# Shaping a minibinder against Cellulomonas thioredoxin

The target is thioredoxin from Cellulomonas, a member of a family of small proteins that reduce disulfide bonds.

Target sequence: MSTVDVTDLTFEHEVLRSDLPVVVDFWAEWCGPCRLVSPVIEELSEEYAGRVKFVKVDTEENPGLREDMRVQSIPYLAFFTGGELENGLIGARPKAVIKEAVEELLAARETQSGS

Starting minibinder, 94 residues: PSPEFRRTLAKLEKNIRILEMYERFYNSYVRSYRRNEAILAAAGGGDDAEAVAKLREAQAIIADRIAYTKGRIDQKIARIQQLIAELRRIAASD

Here is the predicted structure of the unmutated complex.
């Protein structure tokens, strides 16, 4: 499986401490537009295998993460490298837009973004 | 405001959001740690030995999370102070 389910209990290890850049897909079963994003995330996880980790957080099952990440609207994609939240995309976005954000994340990793 | 000022302000805002995120995780981990300590302090029966052992294992993991998130908080505070000083310098040179 290319994506990893992440919970309140595993987020710090799987995302904040990851050696790879991470894309976090915040979703819920009731979220219709999340169904458009999920297959795109699966495709990208295969394309970027070994370079970017793609994880999914069910916001209904993980209310702590929803609160701690201040997730107010789903779908929400959070982009992490080196424990830094580099970017966020709100709403169902086309694959090309998500892929561009992934490429920016990879570029930010190399420089630590100079942020 | 100058492009340099706008860019530096954007960096400051980003680092503040990251600091606030780590503070929320830190506070959540501290609350969990303290809750578990109270449970352990109240534990006395030997028939709960496996549950106590699992809870002690959880405490070690949570303590490590607390230490990590505290370190990141300290780093972000230092970075924010640097960015504030940069903004003051830029504003003074206008």
């Amino acid at each position: 499986m290319s994506t990893v389910d992440v919970t309140d209990l595993t987020f710090e290890h799987e995302v904040l401490r990851s050696d790879l850049p991470v894309v976090v897909d915040f979703w819920a079963e009731w979220c219709g537009p999340c169904r458009l994003v999920s297959p795109v995330i699966e495709e990208l996880s295969e394309e970027y295998a070994g370079r970017v980790k793609f994880v999914k957080v069910d916001t209904e099952e993980n209310p702590g993460l929803r609160e701690d990440m201040r997730v107010q609207s789903i779908p929400y994609l959070a982009f992490f490298t080196g424990g830094e939240l580099e970017n966020g995309l709100i709403g169902a976005r086309p694959k090309a837009v998500i892929k561009e954000a992934v490429e920016e994340l990879l570029a930010a990793r190399e420089t630590q973004s100079g942020s | 405001p100058s492009p340099e000022f706008r860019r530096t302000l954007a960096k400051l805002e980003k680092n503040i959001r990251i600091l606030e995120m780590y503070e929320r995780f830190y506070n959540s981990y501290v609350r969990s740690y303290r809750r578990n300590e109270a449970i352990l302090a109240a534990a006395g029966g030997g028939d709960d030995a496996e549950a106590v052992a699992k809870l002690r294992e959880a405490q070690a993991i949570i303590a490590d999370r607390i230490a990590y998130t505290k370190g990141r908080i300290d780093q972000k505070i230092a970075r924010i102070q640097q960015l504030i000083a940069e903004l003051r310098r830029i504003a003074a040179s206008d």

The site on the target combines hydrophobic residues (Leu9, Phe11, Leu16, Leu65, Met69, Phe80) with acidic ones (Glu12, Asp68, Glu84, Glu86), two arginines (Arg17, Arg70) and the chain's tail (Gly114, Ser115). The binder faces it with two helices. Everything said here about structures and binding comes from computational prediction, not measurement.

Each round swaps binder residues in the working design, the best one so far.

## Ile18Asp + Tyr29Arg

Problem: Is the Ile18Asp + Tyr29Arg version a better binder than the starting design?

Solution: No, it is predicted to be poorer, and it is set aside. On the binder's first helix, Ile18 rests against target Glu84, while Tyr29 only grazes target Glu12. The variant cannot be placed reliably. Putting an acid beside Glu84 plausibly causes repulsion, though neither swap is tested alone.

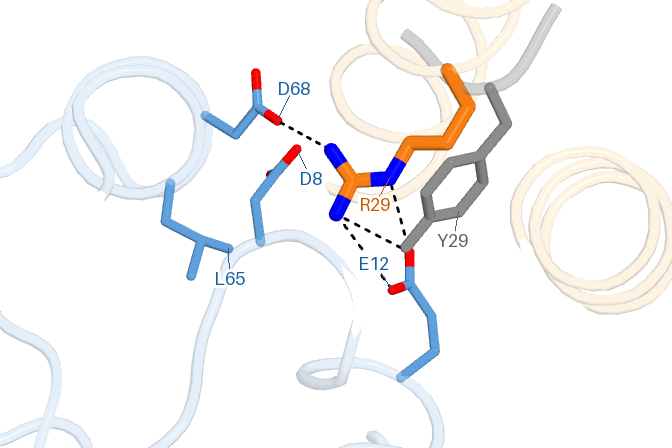
Tyr29Arg near target Asp8, Glu12 and Asp68, with the old side chain gray, the new one orange and target residues blue. Only one of the repeated predictions is pictured each time, with dashes for its possible hydrogen bonds; the text follows the consensus of the predictions, so the two can differ.

## Met21Thr + Arg65Asn

Problem: Is Met21Thr + Arg65Asn likely to gain or lose affinity?

Solution: A large gain is predicted, and this becomes the working design. On the second helix, Arg65 contacts target Leu9 and Glu12; Asn65 stays against Glu12 and hydrogen-bonds to target Arg17. Removing a positive charge near that arginine may help. Thr21 gives up methionine's packing against target Met69 and Phe80.

Elsewhere, binder Phe25, Tyr29 and Ala58 gain contacts with target Leu16, Glu12 and Leu9, respectively, while binder Tyr22, Tyr68 and Arg72 shed some. Neither swap can take sole credit.

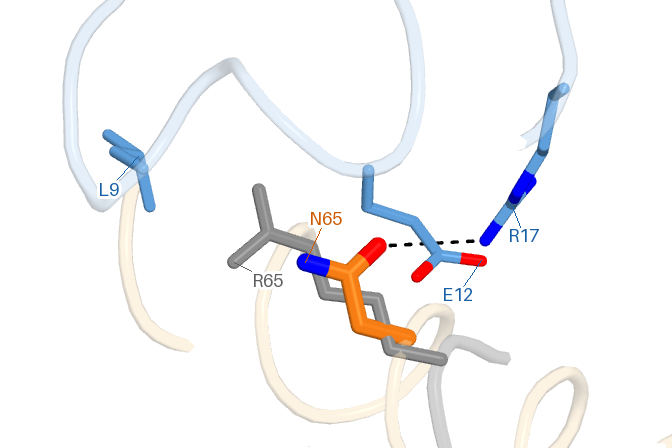
Arg65Asn with target Leu9, Glu12 and Arg17.

## Phe25Val + Asp64Trp

Problem: How does Phe25Val + Asp64Trp fare against the working design?

Solution: It fares far worse in the prediction and is dropped. Phe25, on the first helix, nestles among target Phe11, Leu16, Leu65, Asp68 and Met69. Asp64, on the second, forms a salt bridge with target Arg17. No dependable arrangement emerges for the variant. Valine is probably too small for that patch, and tryptophan cannot supply the charge.

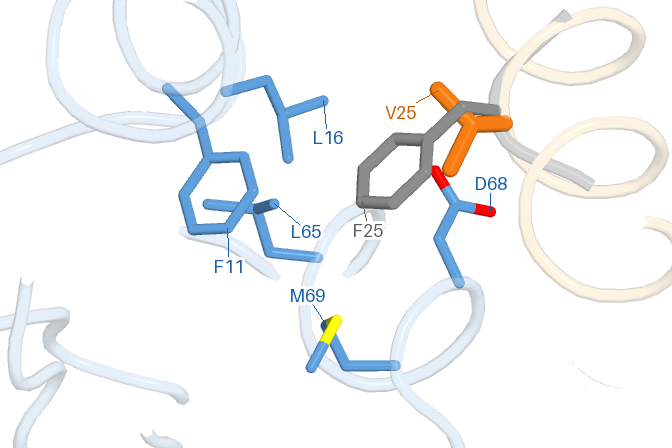
Phe25Val, overlaid on the earlier design's pose, with target Phe11, Leu16, Leu65 and Met69.

## Arg24Gln + Ala58Ile

Problem: Is Arg24Gln + Ala58Ile expected to increase affinity?

Solution: No, a decrease is expected, so the working design stands. Binder Arg24 hydrogen-bonds to the backbone of target Asp68 and lies against target Arg70, despite their like charges. Gln24 keeps only packing against Asp68, suggesting that arginine's reach outweighs the repulsion. Binder position 58 touches target Leu9 with either side chain.

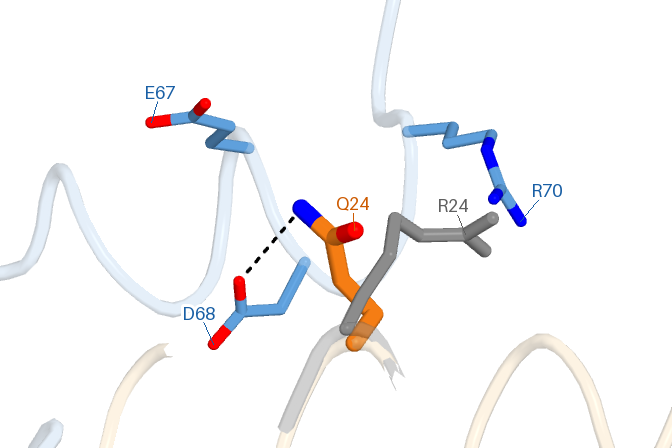
Arg24Gln with target Glu67, Asp68 and Arg70.

## Thr21Met + Ser28Gln + Arg72Met

Problem: Is Thr21Met + Ser28Gln + Arg72Met better, worse or the same for binding?

Solution: Better, by prediction, and all three swaps carry forward. Met21 again reaches target Phe80, a natural partner for its flexible, nonpolar chain. Gln28 keeps serine's hydrogen bond to target Asp68 and adds packing there and on target Gly64. Met72 loses arginine's contacts with target Glu12 and Leu16.

Binder Lys14 and Arg31 gain salt bridges to target Glu84 and Glu67, and binder Tyr22 takes over from Phe25 against target Leu16. Together, the gains apparently outweigh the losses.

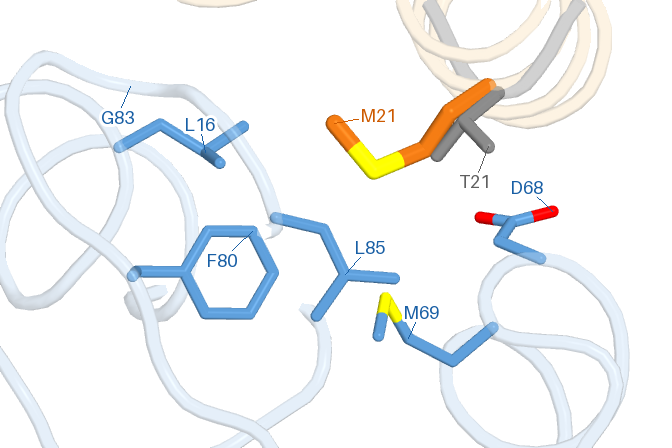
Thr21Met with target Leu16, Met69 and Phe80.

## Asn15His + Tyr68Arg

Problem: Does Asn15His + Tyr68Arg make a better binder?

Solution: No, it is modelled as far poorer and is discarded. Binder Asn15 only brushes target Ser115, whereas Tyr68, on the second helix, lies against target Glu12 and Arg17. The variant's placement is uncertain, but replacing a ring with a positive charge beside Arg17 may be costly.

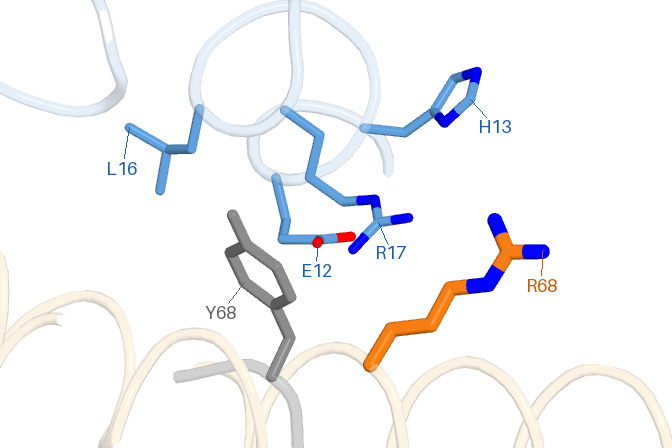
Tyr68Arg with target Glu12, Leu16 and Arg17.

## Arg24Asn + Phe25His + Gln28Lys

Problem: Should Arg24Asn + Phe25His + Gln28Lys gain or lose affinity?

Solution: It is predicted to lose heavily, and nothing is kept. All three original binder residues contact target Asp68, and the variant finds no convincing fit. Asparagine may be too short for Arg24's backbone hydrogen bond, and histidine too polar for Phe25's hydrophobic surroundings.

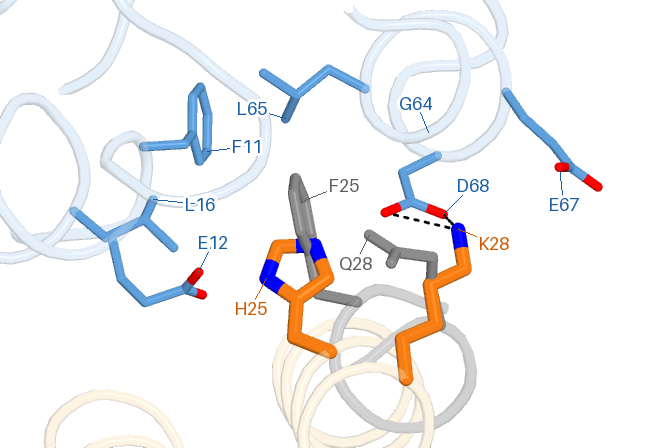
Phe25His and Gln28Lys with target Phe11, Gly64, Leu65 and Asp68.

## Lys11Gln + Phe25Tyr + Arg79Ser

Problem: How does Lys11Gln + Phe25Tyr + Arg79Ser compare with the working design?

Solution: Its computed binding is far worse, so it is left behind. Binder Lys11 skims target Gly114, and Arg79 hydrogen-bonds to the backbone of the target's tail, probably beyond serine's reach. The new contacts are unclear, but Tyr25 could push a hydroxyl among target Phe11, Leu65 and Met69, where it would be poorly satisfied.

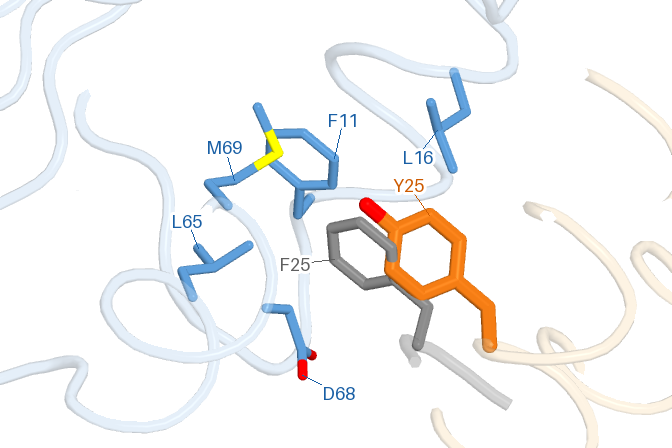
Phe25Tyr with target Phe11, Leu65 and Met69.

## Tyr22Ile + Thr69Asn

Problem: Do we expect Tyr22Ile + Thr69Asn to raise affinity?

Solution: No, we expect a large fall, and the working design stays. Binder Tyr22 leans on target Leu16 and Gly83 and hydrogen-bonds to the latter's backbone; binder Thr69 hydrogen-bonds to target Glu12. The variant yields no trustworthy complex. Isoleucine has neither ring nor hydroxyl, which may explain part of the fall.

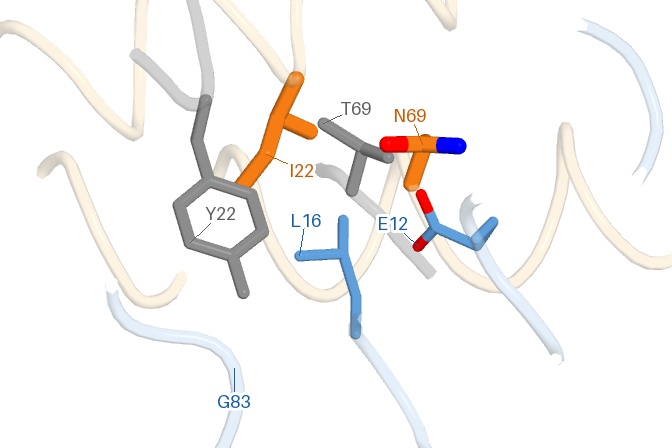
Tyr22Ile and Thr69Asn with target Glu12, Leu16 and Gly83.

## Tyr22Asn + Ile61Tyr

Problem: Does Tyr22Asn + Ile61Tyr bind better, worse or the same?

Solution: Far worse, the prediction says, and both swaps are dropped. With no reliable placement, we can only infer why. Asn22 can hydrogen-bond but probably cannot span target Leu16 and Gly83. On the second helix, Ile61 sits against target Leu9, where tyrosine may be too bulky.

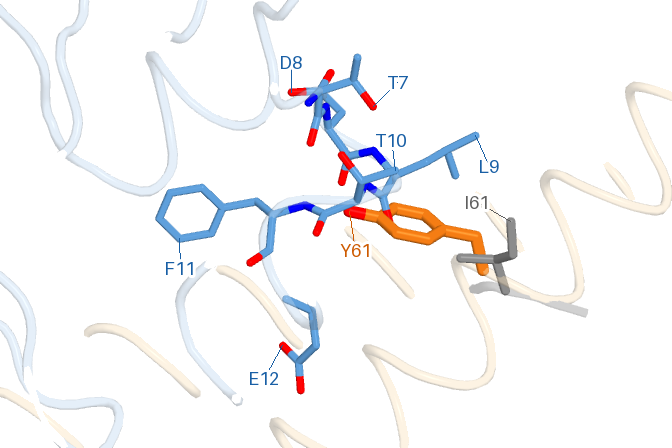
Ile61Tyr, overlaid on the earlier design's pose, with target Asp8, Leu9 and Thr10.

## Tyr29Phe + Ile62Leu

Problem: Is Tyr29Phe + Ile62Leu a better binder than the working design?

Solution: No, they are predicted to be about on par, so neither swap is adopted. Phe29 still lies against target Glu12 but loses tyrosine's hydrogen bond, and Leu62 meets target Leu9 as isoleucine does. Binder Lys11 gains contact with target Ser115, while binder Arg31 loses its salt bridge. Neither lost interaction seems essential.

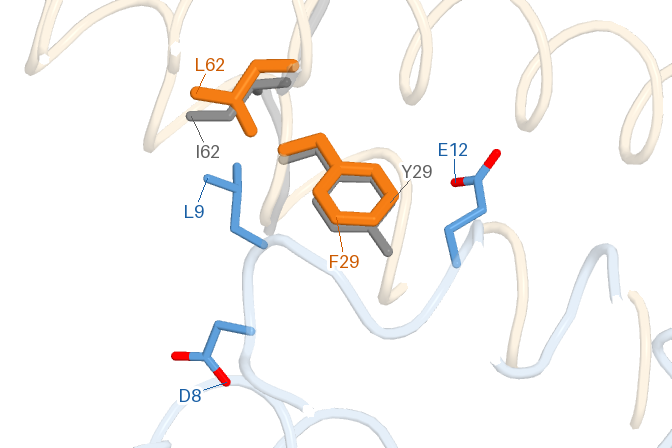
Tyr29Phe and Ile62Leu with target Asp8, Leu9 and Glu12.

## Phe25Tyr + Tyr68Leu + Lys76Arg

Problem: Is affinity likely to rise or fall with Phe25Tyr + Tyr68Leu + Lys76Arg?

Solution: A steep fall is predicted, and the variant is set aside. Its contacts cannot be assigned with confidence. Tyr25 again brings a hydroxyl to a position facing hydrophobic residues. The other swaps may also disturb binder Tyr68's packing against target Glu12 and Arg17, and binder Lys76's salt bridge to target Glu84.

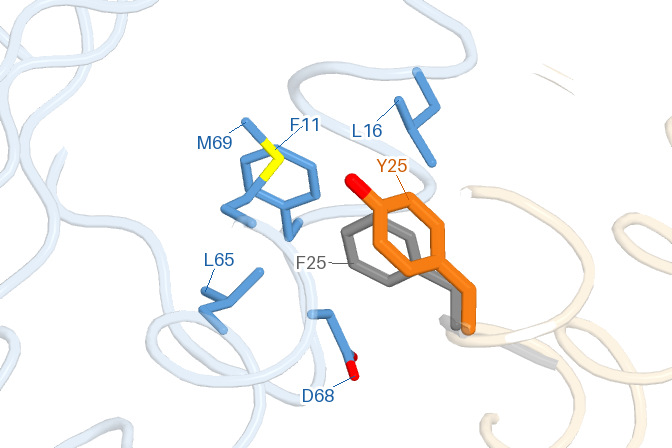
Phe25Tyr, overlaid on the earlier design's pose, with target Phe11, Leu65 and Met69.

## Met21Val + Tyr22Leu + Arg79Gln

Problem: How does Met21Val + Tyr22Leu + Arg79Gln fare?

Solution: It fares far worse in the model and is not kept. The original side chains reach target Phe80, target Leu16 and Gly83, and the target's tail, respectively. The variant has no clear docking position, perhaps because each replacement is shorter and several contacts loosen at once.

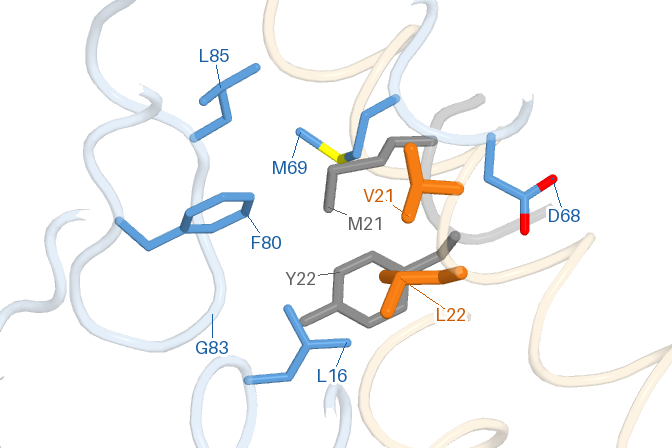
Met21Val and Tyr22Leu with target Leu16, Phe80 and Gly83.

## Arg24Phe + Phe25Met

Problem: Is an increase in affinity expected from Arg24Phe + Phe25Met?

Solution: No, a large decrease is expected, and the working design holds. Phe24 loses the backbone hydrogen bond and hardly meets target Asp68 or Arg70. Met25 still lies in the hydrophobic patch but trades target Leu65 for Leu16. Binder Met21 and Arg31 also lose target Phe80 and Glu67. Hydrophobicity alone seems insufficient at this pair of positions.

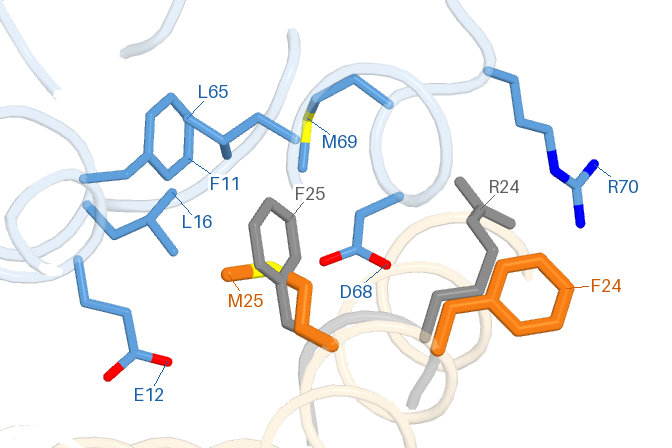
Arg24Phe and Phe25Met with target Phe11, Leu16, Leu65, Asp68 and Arg70.

## Lys11Glu + Lys14Ser

Problem: Is Lys11Glu + Lys14Ser better, worse or the same?

Solution: Worse, as computed, so both lysines stay. On the first helix, Lys14 forms salt bridges with target Glu84 and Glu86, while Lys11 just reaches target Gly114. Neither replacement holds a steady contact, and binder Arg79 loses its hydrogen bond to target Ser115. Removing positive charge near those acids is the likely cost.

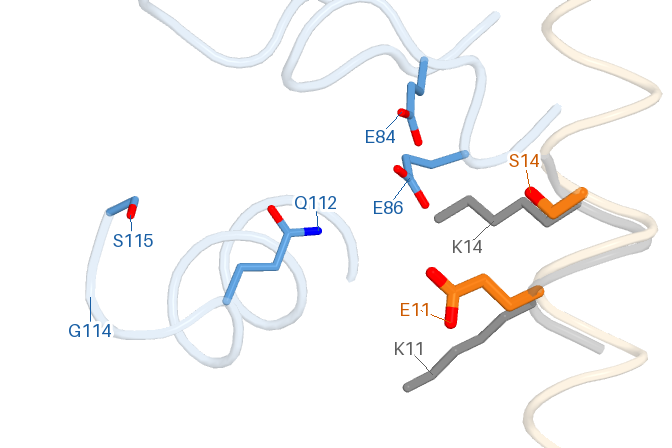
Lys11Glu and Lys14Ser with target Glu84, Glu86 and Gly114.

## Gln28Ser + Tyr29Arg

Problem: Does Gln28Ser + Tyr29Arg give a better binder?

Solution: Yes, it is predicted to be better, and it becomes the working design. Ser28 gives up glutamine's packing but keeps the hydrogen bond to target Asp68. Where Tyr29 engages only target Glu12, Arg29 forms salt bridges with target Glu12 and Asp68 and hydrogen-bonds to the backbone of target Asp8.

Binder Asn65 and Tyr68 gain hydrogen bonds, while binder Arg31 loses its salt bridge and Tyr68 and Thr69 let go of target Glu12. Arginine appears to suit this acidic cluster, which points to Ile18Asp as the first round's liability, although the surrounding sequence differs.

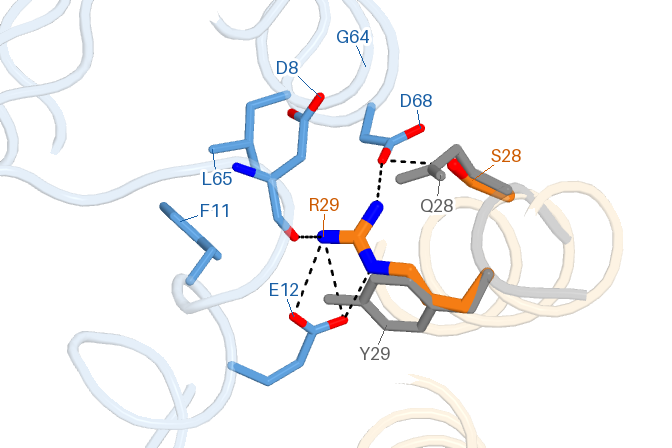
Gln28Ser and Tyr29Arg with target Asp8, Glu12 and Asp68.

## Lys14Arg + Met21Arg

Problem: Would Lys14Arg + Met21Arg gain or lose affinity?

Solution: A large loss is predicted, and neither swap is kept. The variant cannot be positioned with confidence. Arg14 preserves the charge facing target Glu84 and Glu86, so suspicion falls more on Arg21, which puts a charge where methionine meets target Phe80.

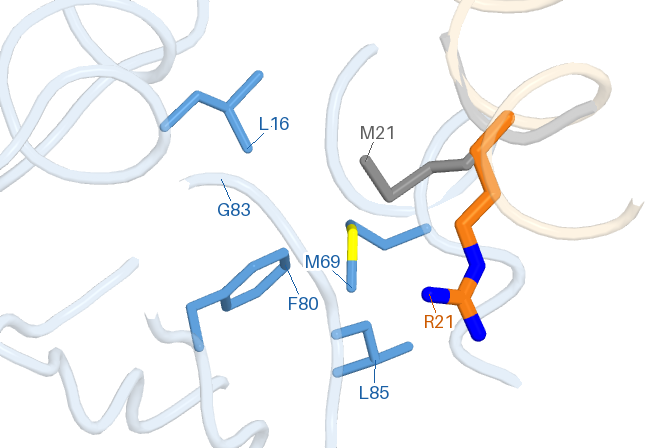
Met21Arg, overlaid on the earlier design's pose, with target Met69, Phe80 and Leu85.

## What this target wants

The best design comes from the Gln28Ser + Tyr29Arg round. It differs from the start by Tyr29Arg + Arg65Asn + Arg72Met and is predicted to bind far better, with a confidently modelled interface.

Final sequence: PSPEFRRTLAKLEKNIRILEMYERFYNSRVRSYRRNEAILAAAGGGDDAEAVAKLREAQAIIADNIAYTKGMIDQKIARIQQLIAELRRIAASD

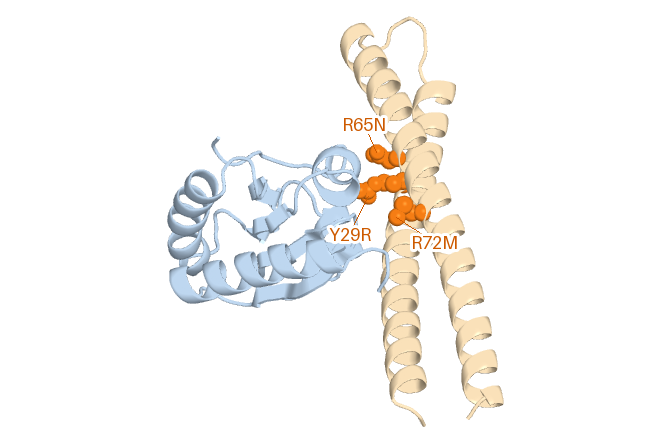
The final complex, with the target pale blue, the binder pale orange and side chains that differ from the start as orange spheres.

The predictions favor a hydrophobic center on the binder's first helix: Phe25 against target Phe11, Leu65 and Met69, Tyr22 across target Leu16 and Gly83, and Met21 on target Phe80, although threonine is tolerated at 21. Around it, they favor positive charges facing acids, with binder Arg29 between target Glu12 and Asp68, and binder Lys14 and Lys76 near target Glu84. Binder Arg24 and Ser28 add hydrogen bonds to target Asp68.

On the second helix, they favor modest nonpolar side chains at 58, 61 and 62 around target Leu9, a neutral, polar Asn65 by target Glu12, and an acidic Asp64 and aromatic Tyr68 at target Arg17.

The predictions argue against replacing binder Tyr22, Arg24, Phe25 or Tyr68, removing the charge at 14, or placing an acid at 18 or arginine at 21. Because every round combines swaps, each of these single-position lessons remains an inference.